Binder changes along a strand of a lipocalin-like protein

A phenylalanine sits on one strand of this site, just beyond a loop bearing leucine, valine and methionine. The target was a lipocalin-like domain-containing protein from Leeuwenhoekiella, possibly a single domain of it, and the design was a 75-residue minibinder. Every structure and every effect on binding described here came from computation, with no experiment behind it.

Target sequence: MYRFSFKSVNLLLGVLVLLTSCLEVKEDDRYPYTQDELMGAWETEIPLHQDEWTGITGVDLQANNQATIHLVDMSGAHEYTGSWEASGTQDLKVMEFSYDLKIEYTDPEMTRIHLGNVYVKDDQLVFSSSKLTLHKQE

Starting binder: GYERIYTKTKRKRVLIKDEDGEEVIVERDLRLDIYEHKKTGHQYAVINIYDDDGNLKVSIEIDGQAEPAKIFINN

This is the structural model for those sequences.
């Protein structure tokens, strides 16, 4: 059976990060979003529940890098306050990740960080890989 | 939904924030987990960083694995 796909190649990149500490990769040429371009309240079009989804269901990206994060996990819907950044690099020393959107919050004894590649079109904030689509709220 | 298809833990020097918010370089256990959605084939990665008592202190979820993934690696 033939099971080759580009998604399998992406898995190998994660392994290389742990096995090789000497790799250095330059930031790509993707359009860097500004804070003003991403700021706003974004939520799924209809509510999602824990039997349908686990993950972010909405973000309220506010001035001064403040954020409210709506999330569903196995215990239900949750709301967190935290921070966000548009287009940057998460540096861990051993590895570095570029992102279009970074969301960070505390829960409650650990720091949780979400790094996303996103785009904005037609009042929708779309996560490029998962295709999670958040609609701008008014 | 999602199933974990890969996991690996290694001890690495990492840049993190301490309790006072200061950036420090420390040696910690890092676990890389890769999850796959069985219907769509979408994958995402989670990097978990543990303290020396084994408590999870930082969890980084990386969404961007559809095609092609952009993971930038720095030594």
């Amino acid at each position: 059976m033939y099971r080759f796909s580009f998604k399998s190649v992406n898995l190998l990149l994660g392994v290389l990060v742990l096995l090789t500490s000497c790799l250095e990769v330059k930031e790509d040429d993707r359009y860097p979003y500004t804070q003003d371009e991403l700021m706003g309240a974004w939520e799924t079009e209809i509510p999602l529940h824990q039997d349908e989804w686990t993950g972010i269901t909405g973000v309220d990206l506010q001035a001064n890098n403040q954020a409210t994060i709506h999330l569903v996990d196995m215990s239900g819907a949750h709301e967190y306050t935290g921070s966000w950044e548009a287009s940057g690099t998460q540096d861990l020393k051993v590895m570095e990740f570029s992102y279009d959107l970074k969301i960070e919050y505390t829960d409650p004894e650990m720091t949780r960080i979400h790094l996303g590649n996103v785009y904005v079109k037609d009042d929708q904030l779309v996560f490029s890989s998962s295709k999670l689509t958040l609609h701008k709220q008014e | 939904g999602y199933e974990r298809i890969y996991t690996k833990t290694k001890r690495k020097r990492v840049l993190i924030k301490d309790e006072d918010g200061e950036e420090v370089i420390v040696e910690r256990d890092l676990r890389l987990d890769i999850y796959e959605h069985k219907k769509t084939g979408h994958q995402y990665a989670v990097i978990n960083i543990y303290d020396d008592d084994g408590n999870l202190k930082v969890s980084i979820e990386i969404d961007g694995q559809a095609e092609p993934a952009k993971i930038f690696i720095n030594n």

At the start, the binder's fourth strand paired with the target backbone at Thr111, Ile113 and Leu115, while binder Ile47, Ile62 and Ile71 lay against target Phe97. All changes were made in the binder, and the residues they touched belong to the target.

The first mutant changed leucine 15 to lysine, glutamate 19 to aspartate and glutamine 65 to leucine, and scored above the start, becoming the current lead. In a shifted pose, loop position 65 exchanged a backbone hydrogen bond to target Asn10 for packing against Phe97, a plausible hydrophobic gain. Position 15, on the first strand, lost its hold on target Asp91 and Leu92, and position 19 stayed out of contact.

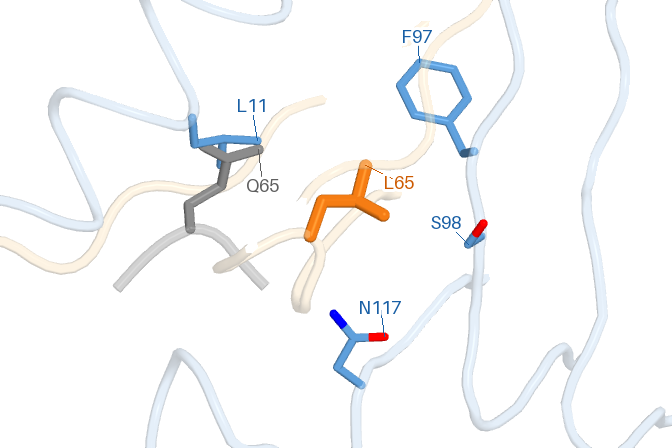
Glutamine 65 to leucine near target Phe97, Ser98 and Asn117, with the old binder laid onto the new pose, the old side chain gray, the new one orange and target residues blue. Each close-up shows one of several predicted models, with close polar atoms joined by dashes; only those that persist from model to model count as bonds in the text.

Changing leucine 32 to tryptophan, histidine 42 to threonine, tyrosine 44 to threonine and leucine 65 to aspartate put the next mutant below the current lead. The pose moved and Trp32 reached target Val94, but the shorter third-strand residues lost a hydrogen bond to Ser129 and packing on His49. Asp65 left Phe97 for a backbone bond to Asn117, perhaps because a carboxylate suits an aromatic face poorly.

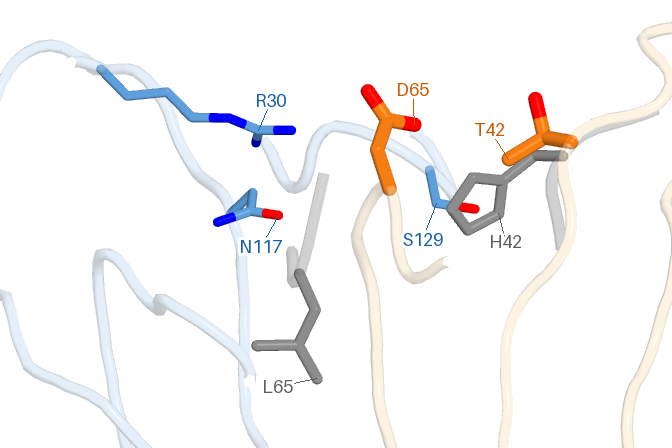
Leucine 65 to aspartate and histidine 42 to threonine near target Asn117 and Ser129, with the old binder overlaid on the new pose.

With glutamate 3 to methionine and phenylalanine 72 to methionine, the design scored far below the current lead. Position 3 had no stable partner either way. In the helix, Phe72 had only grazed target Val94 and Met95, whereas Met72 formed a backbone bond with Glu96. These contacts did not explain so large a drop.

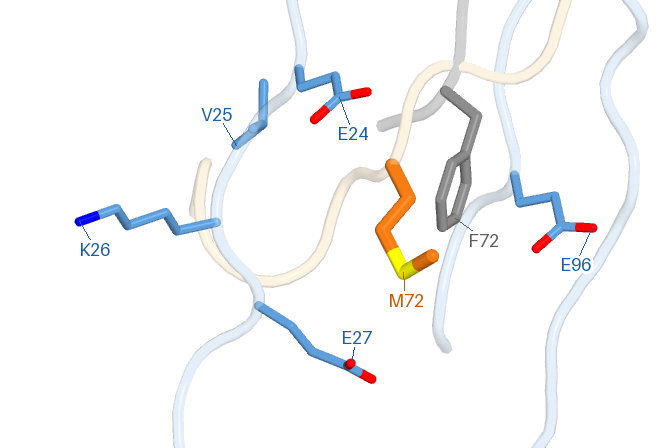
Phenylalanine 72 to methionine, with target Glu96 and the stretch from Glu24 to Glu27.

A mutant combining lysine 12 to leucine, lysine 15 to methionine, aspartate 63 to tyrosine and leucine 65 to methionine scored far below the current lead. Positions 12 and 15 remained unengaged. Loop residue Asp63 had hydrogen-bonded to target His49 and Ser130; tyrosine instead leaned on Trp53 and Phe127 as the pose shifted. Met65 added Met95 to its packing, which apparently could not offset the lost polar contacts.

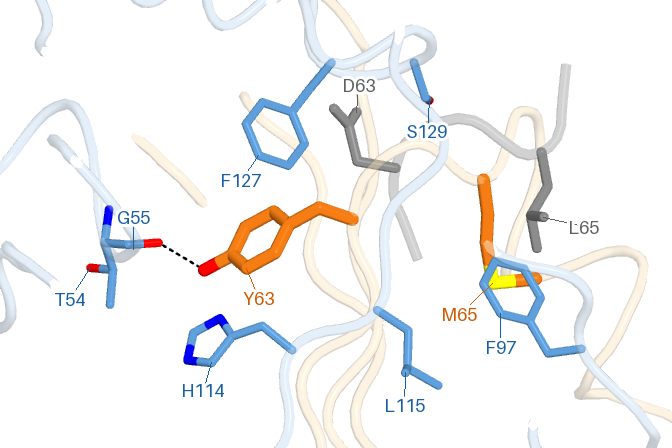
Aspartate 63 to tyrosine and leucine 65 to methionine, with target Phe97, Leu115, Phe127 and Ser129.

Aspartate 63 to glutamate, alanine 66 to isoleucine and alanine 69 to histidine together scored far below the current lead. Neither helix position made lasting contact before or after. Glu63 bonded to target Ser128 but lost His49, Ser130 and the backbone pairing with Leu115. The pose moved, suggesting that side-chain length mattered here even with the charge preserved.

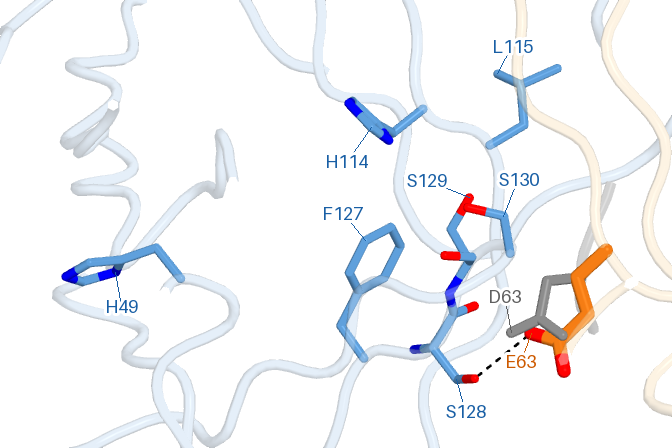
Aspartate 63 to glutamate, with target His49, Leu115, Ser128 and Ser130.

Next came leucine 30 to methionine, isoleucine 60 to methionine, glutamate 61 to serine and proline 68 to arginine, which scored below the current lead. On the pairing strand, Met60 added target Gln90, while Ser61 kept its hydrogen bonds but stopped packing on His114. Arg68 reached the Glu96 backbone, and position 30 touched nothing consistently. The altered pose brought binder Arg13 near target Lys93, a possible repulsion.

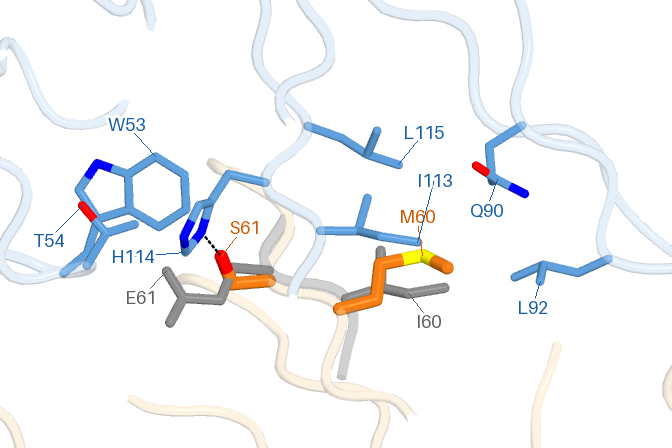
Glutamate 61 to serine and isoleucine 60 to methionine, with target Gln90, Ile113, His114 and Leu115.

Leucine 32 to alanine with proline 68 to glutamine scored above the current lead and replaced it. Second-strand position 32 stayed off the target, while Gln68 brushed Met95 and Phe97, which proline had not. As the binder resettled, its Arg13 packed on target Lys93 and its Asp63 on Phe127, though its Leu65 loosened from Phe97. The gain may have come from this overall repositioning.

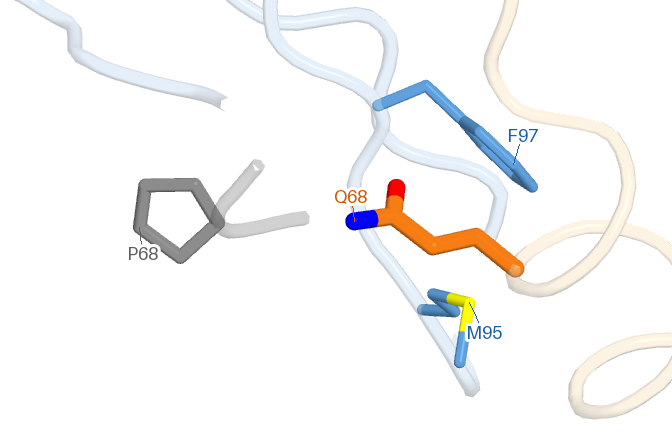
Proline 68 to glutamine beside target Met95 and Phe97, with the old binder overlaid on the new pose.

The mutant carrying tyrosine 44 to phenylalanine, leucine 56 to phenylalanine and leucine 65 to alanine scored below the current lead. Position 44 moved from target His49 to Trp53, and binder Asp63 lost its hydrogen bond to His49, a possible cost. The larger ring at loop position 56 still met only Met110, and Ala65, like the leucine, merely skimmed Phe97.

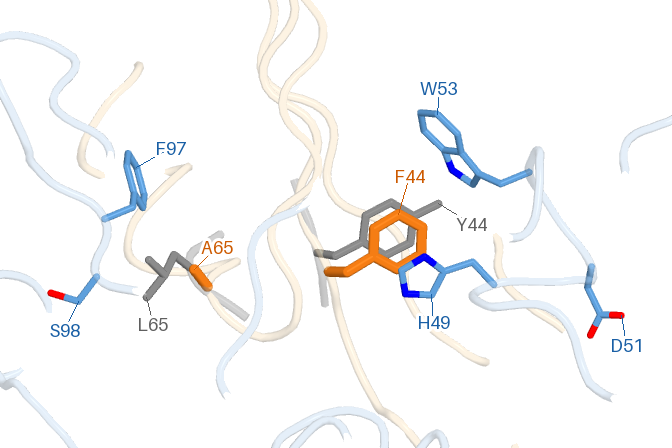
Tyrosine 44 to phenylalanine and leucine 65 to alanine, with target His49, Trp53 and Phe97.

Isoleucine 62 to proline, leucine 65 to glutamine, glutamine 68 to lysine and isoleucine 71 to lysine jointly scored above the current lead, and all were carried forward. Pro62 stayed against target Phe97. Gln65 and Lys68 turned glancing contacts into packing on that ring, and bonded to the backbones of Ser98 and Glu96 respectively. Lys68 also covered Met95, from which position 71 largely withdrew. Long side chains with polar tips probably suited this mix of nonpolar surface and available backbone.

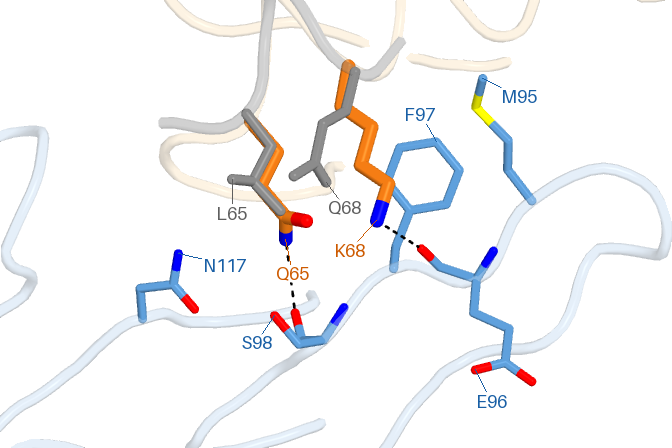
Glutamine 68 to lysine and leucine 65 to glutamine, with target Met95, Glu96, Phe97 and Ser98.

After arginine 13 to lysine, histidine 42 to glutamate, aspartate 63 to tyrosine and glutamine 65 to leucine, the design scored far below the current lead. Lys13 still met target Lys93, but Glu42 lost the hydrogen bonds to Ser129 and Ser130. Tyr63 gained packing on Leu48, His114, Phe127 and Leu132 while dropping the backbone bond to Asn117. Leu65 kept Phe97 but could not bond to Ser98. Again, added hydrophobic contact seemed a poor substitute for polar links.

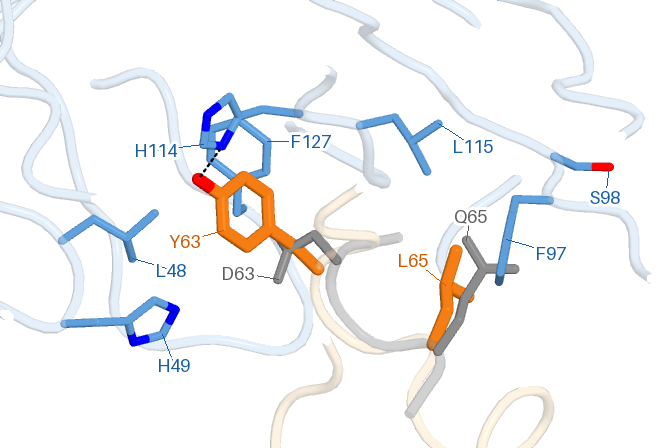
Aspartate 63 to tyrosine and glutamine 65 to leucine, with target Leu48, Phe97, Ser98, His114 and Phe127.

A mutant with leucine 56 to tyrosine, isoleucine 60 to leucine, lysine 68 to arginine and asparagine 75 to leucine scored below the current lead. Tyr56 remained on target Met110, and Leu60 traded Leu92 for Val94 and Met95. Arg68 lost Met95 and the Glu96 bond, and terminal position 75 left Val94. The shifted pose also broke a salt bridge that binder Lys15 had acquired with target Asp91, so several losses may have added up.

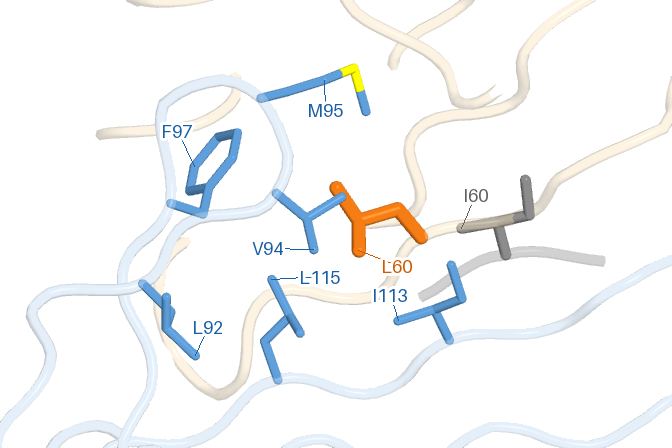
Isoleucine 60 to leucine among target Leu92, Val94, Met95, Ile113 and Leu115.

Combining isoleucine 47 to valine, valine 58 to leucine and aspartate 63 to threonine scored far below the current lead. Val47 kept target Phe97, Leu58 packed more firmly on Thr111 and Ile113, and Thr63 retained the backbone bonds but left Gly116. Elsewhere, binder His42 lost its bond to target Ser129, and binder Phe72 lost Leu92. The local contacts hardly accounted for the size of the fall.

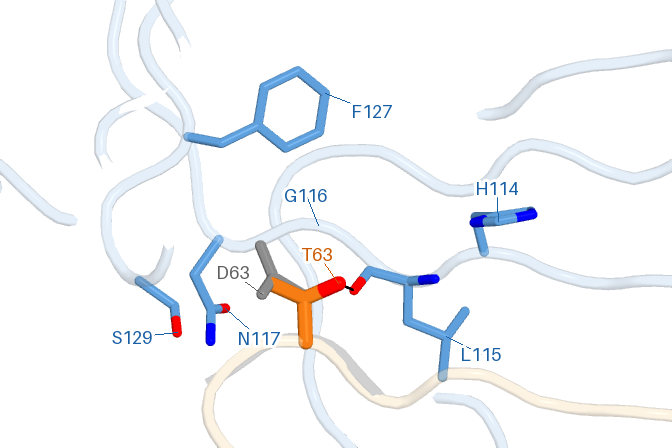
Aspartate 63 to threonine near target Leu115, Gly116 and Asn117.

Tyrosine 2 to histidine, leucine 56 to valine, lysine 68 to glutamine and phenylalanine 72 to valine gave a mutant that scored below the current lead. His2 picked up target Thr54, while Val56 and Gln68 preserved their predecessors' contacts. Phe72 had by now spanned target Leu92, Val94, Met95 and Phe97; valine reached only the latter two, a likely source of the loss.

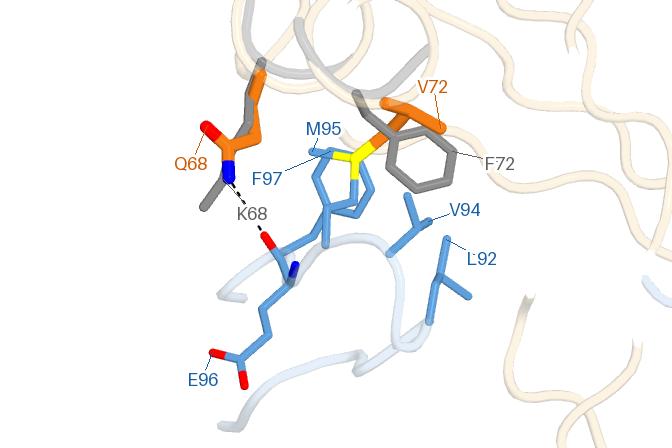
Phenylalanine 72 to valine and lysine 68 to glutamine, with target Leu92 and Val94 through Phe97.

Paired, aspartate 63 to threonine and phenylalanine 72 to alanine scored below the current lead. Thr63 gained a bond to target His114 but lost Gly116 and Asn117. Ala72 retained only Met95, presumably leaving the hydrophobic patch underfilled.

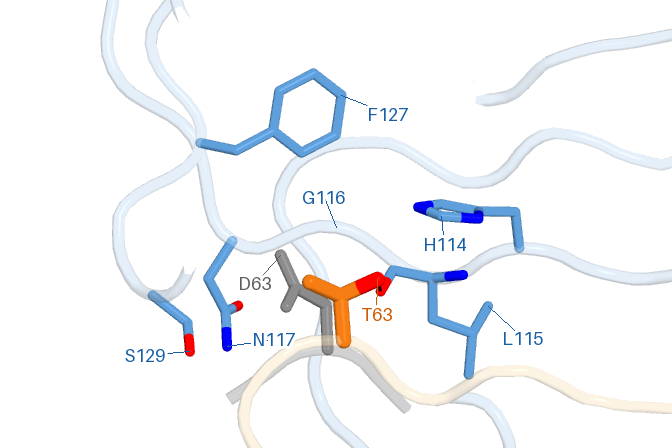
Aspartate 63 to threonine, with target His114, Leu115, Gly116 and Asn117.

Arginine 13 to lysine, histidine 42 to glutamate, serine 59 to alanine and asparagine 75 to glutamine scored about level with the current lead, which stayed. Lys13 and Gln75 kept target Lys93 and Val94, and Glu42 held only a bond to the Ser130 backbone. Ala59 preserved the pairing with Thr111 and Ile113, which needs no side chain. Tolerance at 13 and 42 suggested that positions 63 and 65 lay behind the earlier drop involving all four.

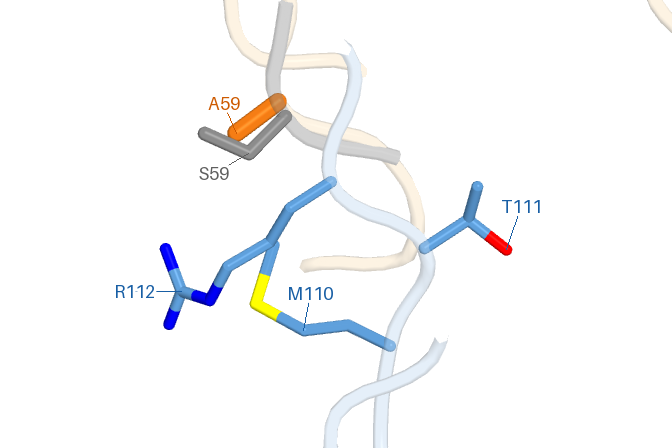
Serine 59 to alanine opposite target Met110, Thr111 and Arg112.

Changing lysine 15 to leucine, proline 62 to isoleucine, lysine 68 to glutamate and lysine 71 to isoleucine scored far below the current lead. The binder adopted a different pose. Leu15 gave up the salt bridge to target Asp91, Ile62 left Phe97 for Leu92 and Met95, Glu68 moved to Phe127, Ser129 and Ser130, and Ile71 paired with Ile113. The arrangement around Phe97 had apparently come apart.

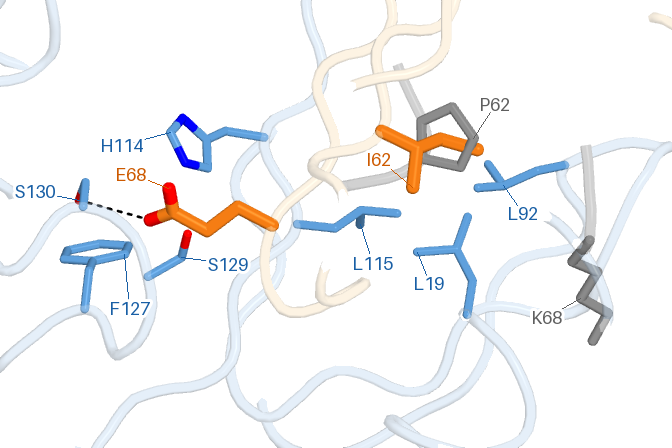
Lysine 68 to glutamate and proline 62 to isoleucine near target Leu92, Phe127 and Ser130, with the old binder overlaid on the new pose.

The best design was the ninth mutant, which scored far above the start and had a confidently predicted interface. It carried Lys15, Asp19, Ala32, Pro62, Lys68 and Lys71, with glutamine restored at 65.

Final binder: GYERIYTKTKRKRVKIKDDDGEEVIVERDLRADIYEHKKTGHQYAVINIYDDDGNLKVSIEPDGQAEKAKKFINN

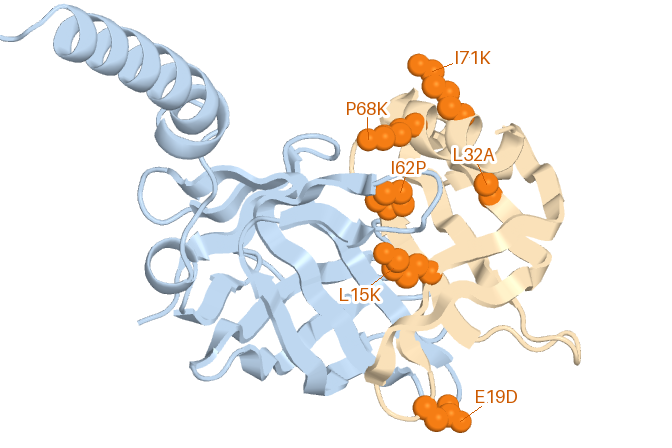
The final complex, with the target pale blue, the binder pale orange and side chains differing from the start as orange spheres.

The predictions favored backbone pairing of binder positions 57, 59, 61 and 63 with target Thr111, Ile113 and Leu115, with binder Ile60 packed alongside. Target Phe97 and its neighboring loop were best covered by binder Ile47, Pro62 and a large aromatic at 72. They were edged by long, polar-tipped side chains at binder positions 65 and 68 that reached the target backbone, while binder Lys15 complemented target Asp91.

Changes always came in groups, so no single residue's contribution was isolated. Still, every mutant that replaced binder Asp63 or Phe72 scored below its lead. The predictions argued for keeping both, and against trading the polar links around the hydrophobic patch for extra bulk.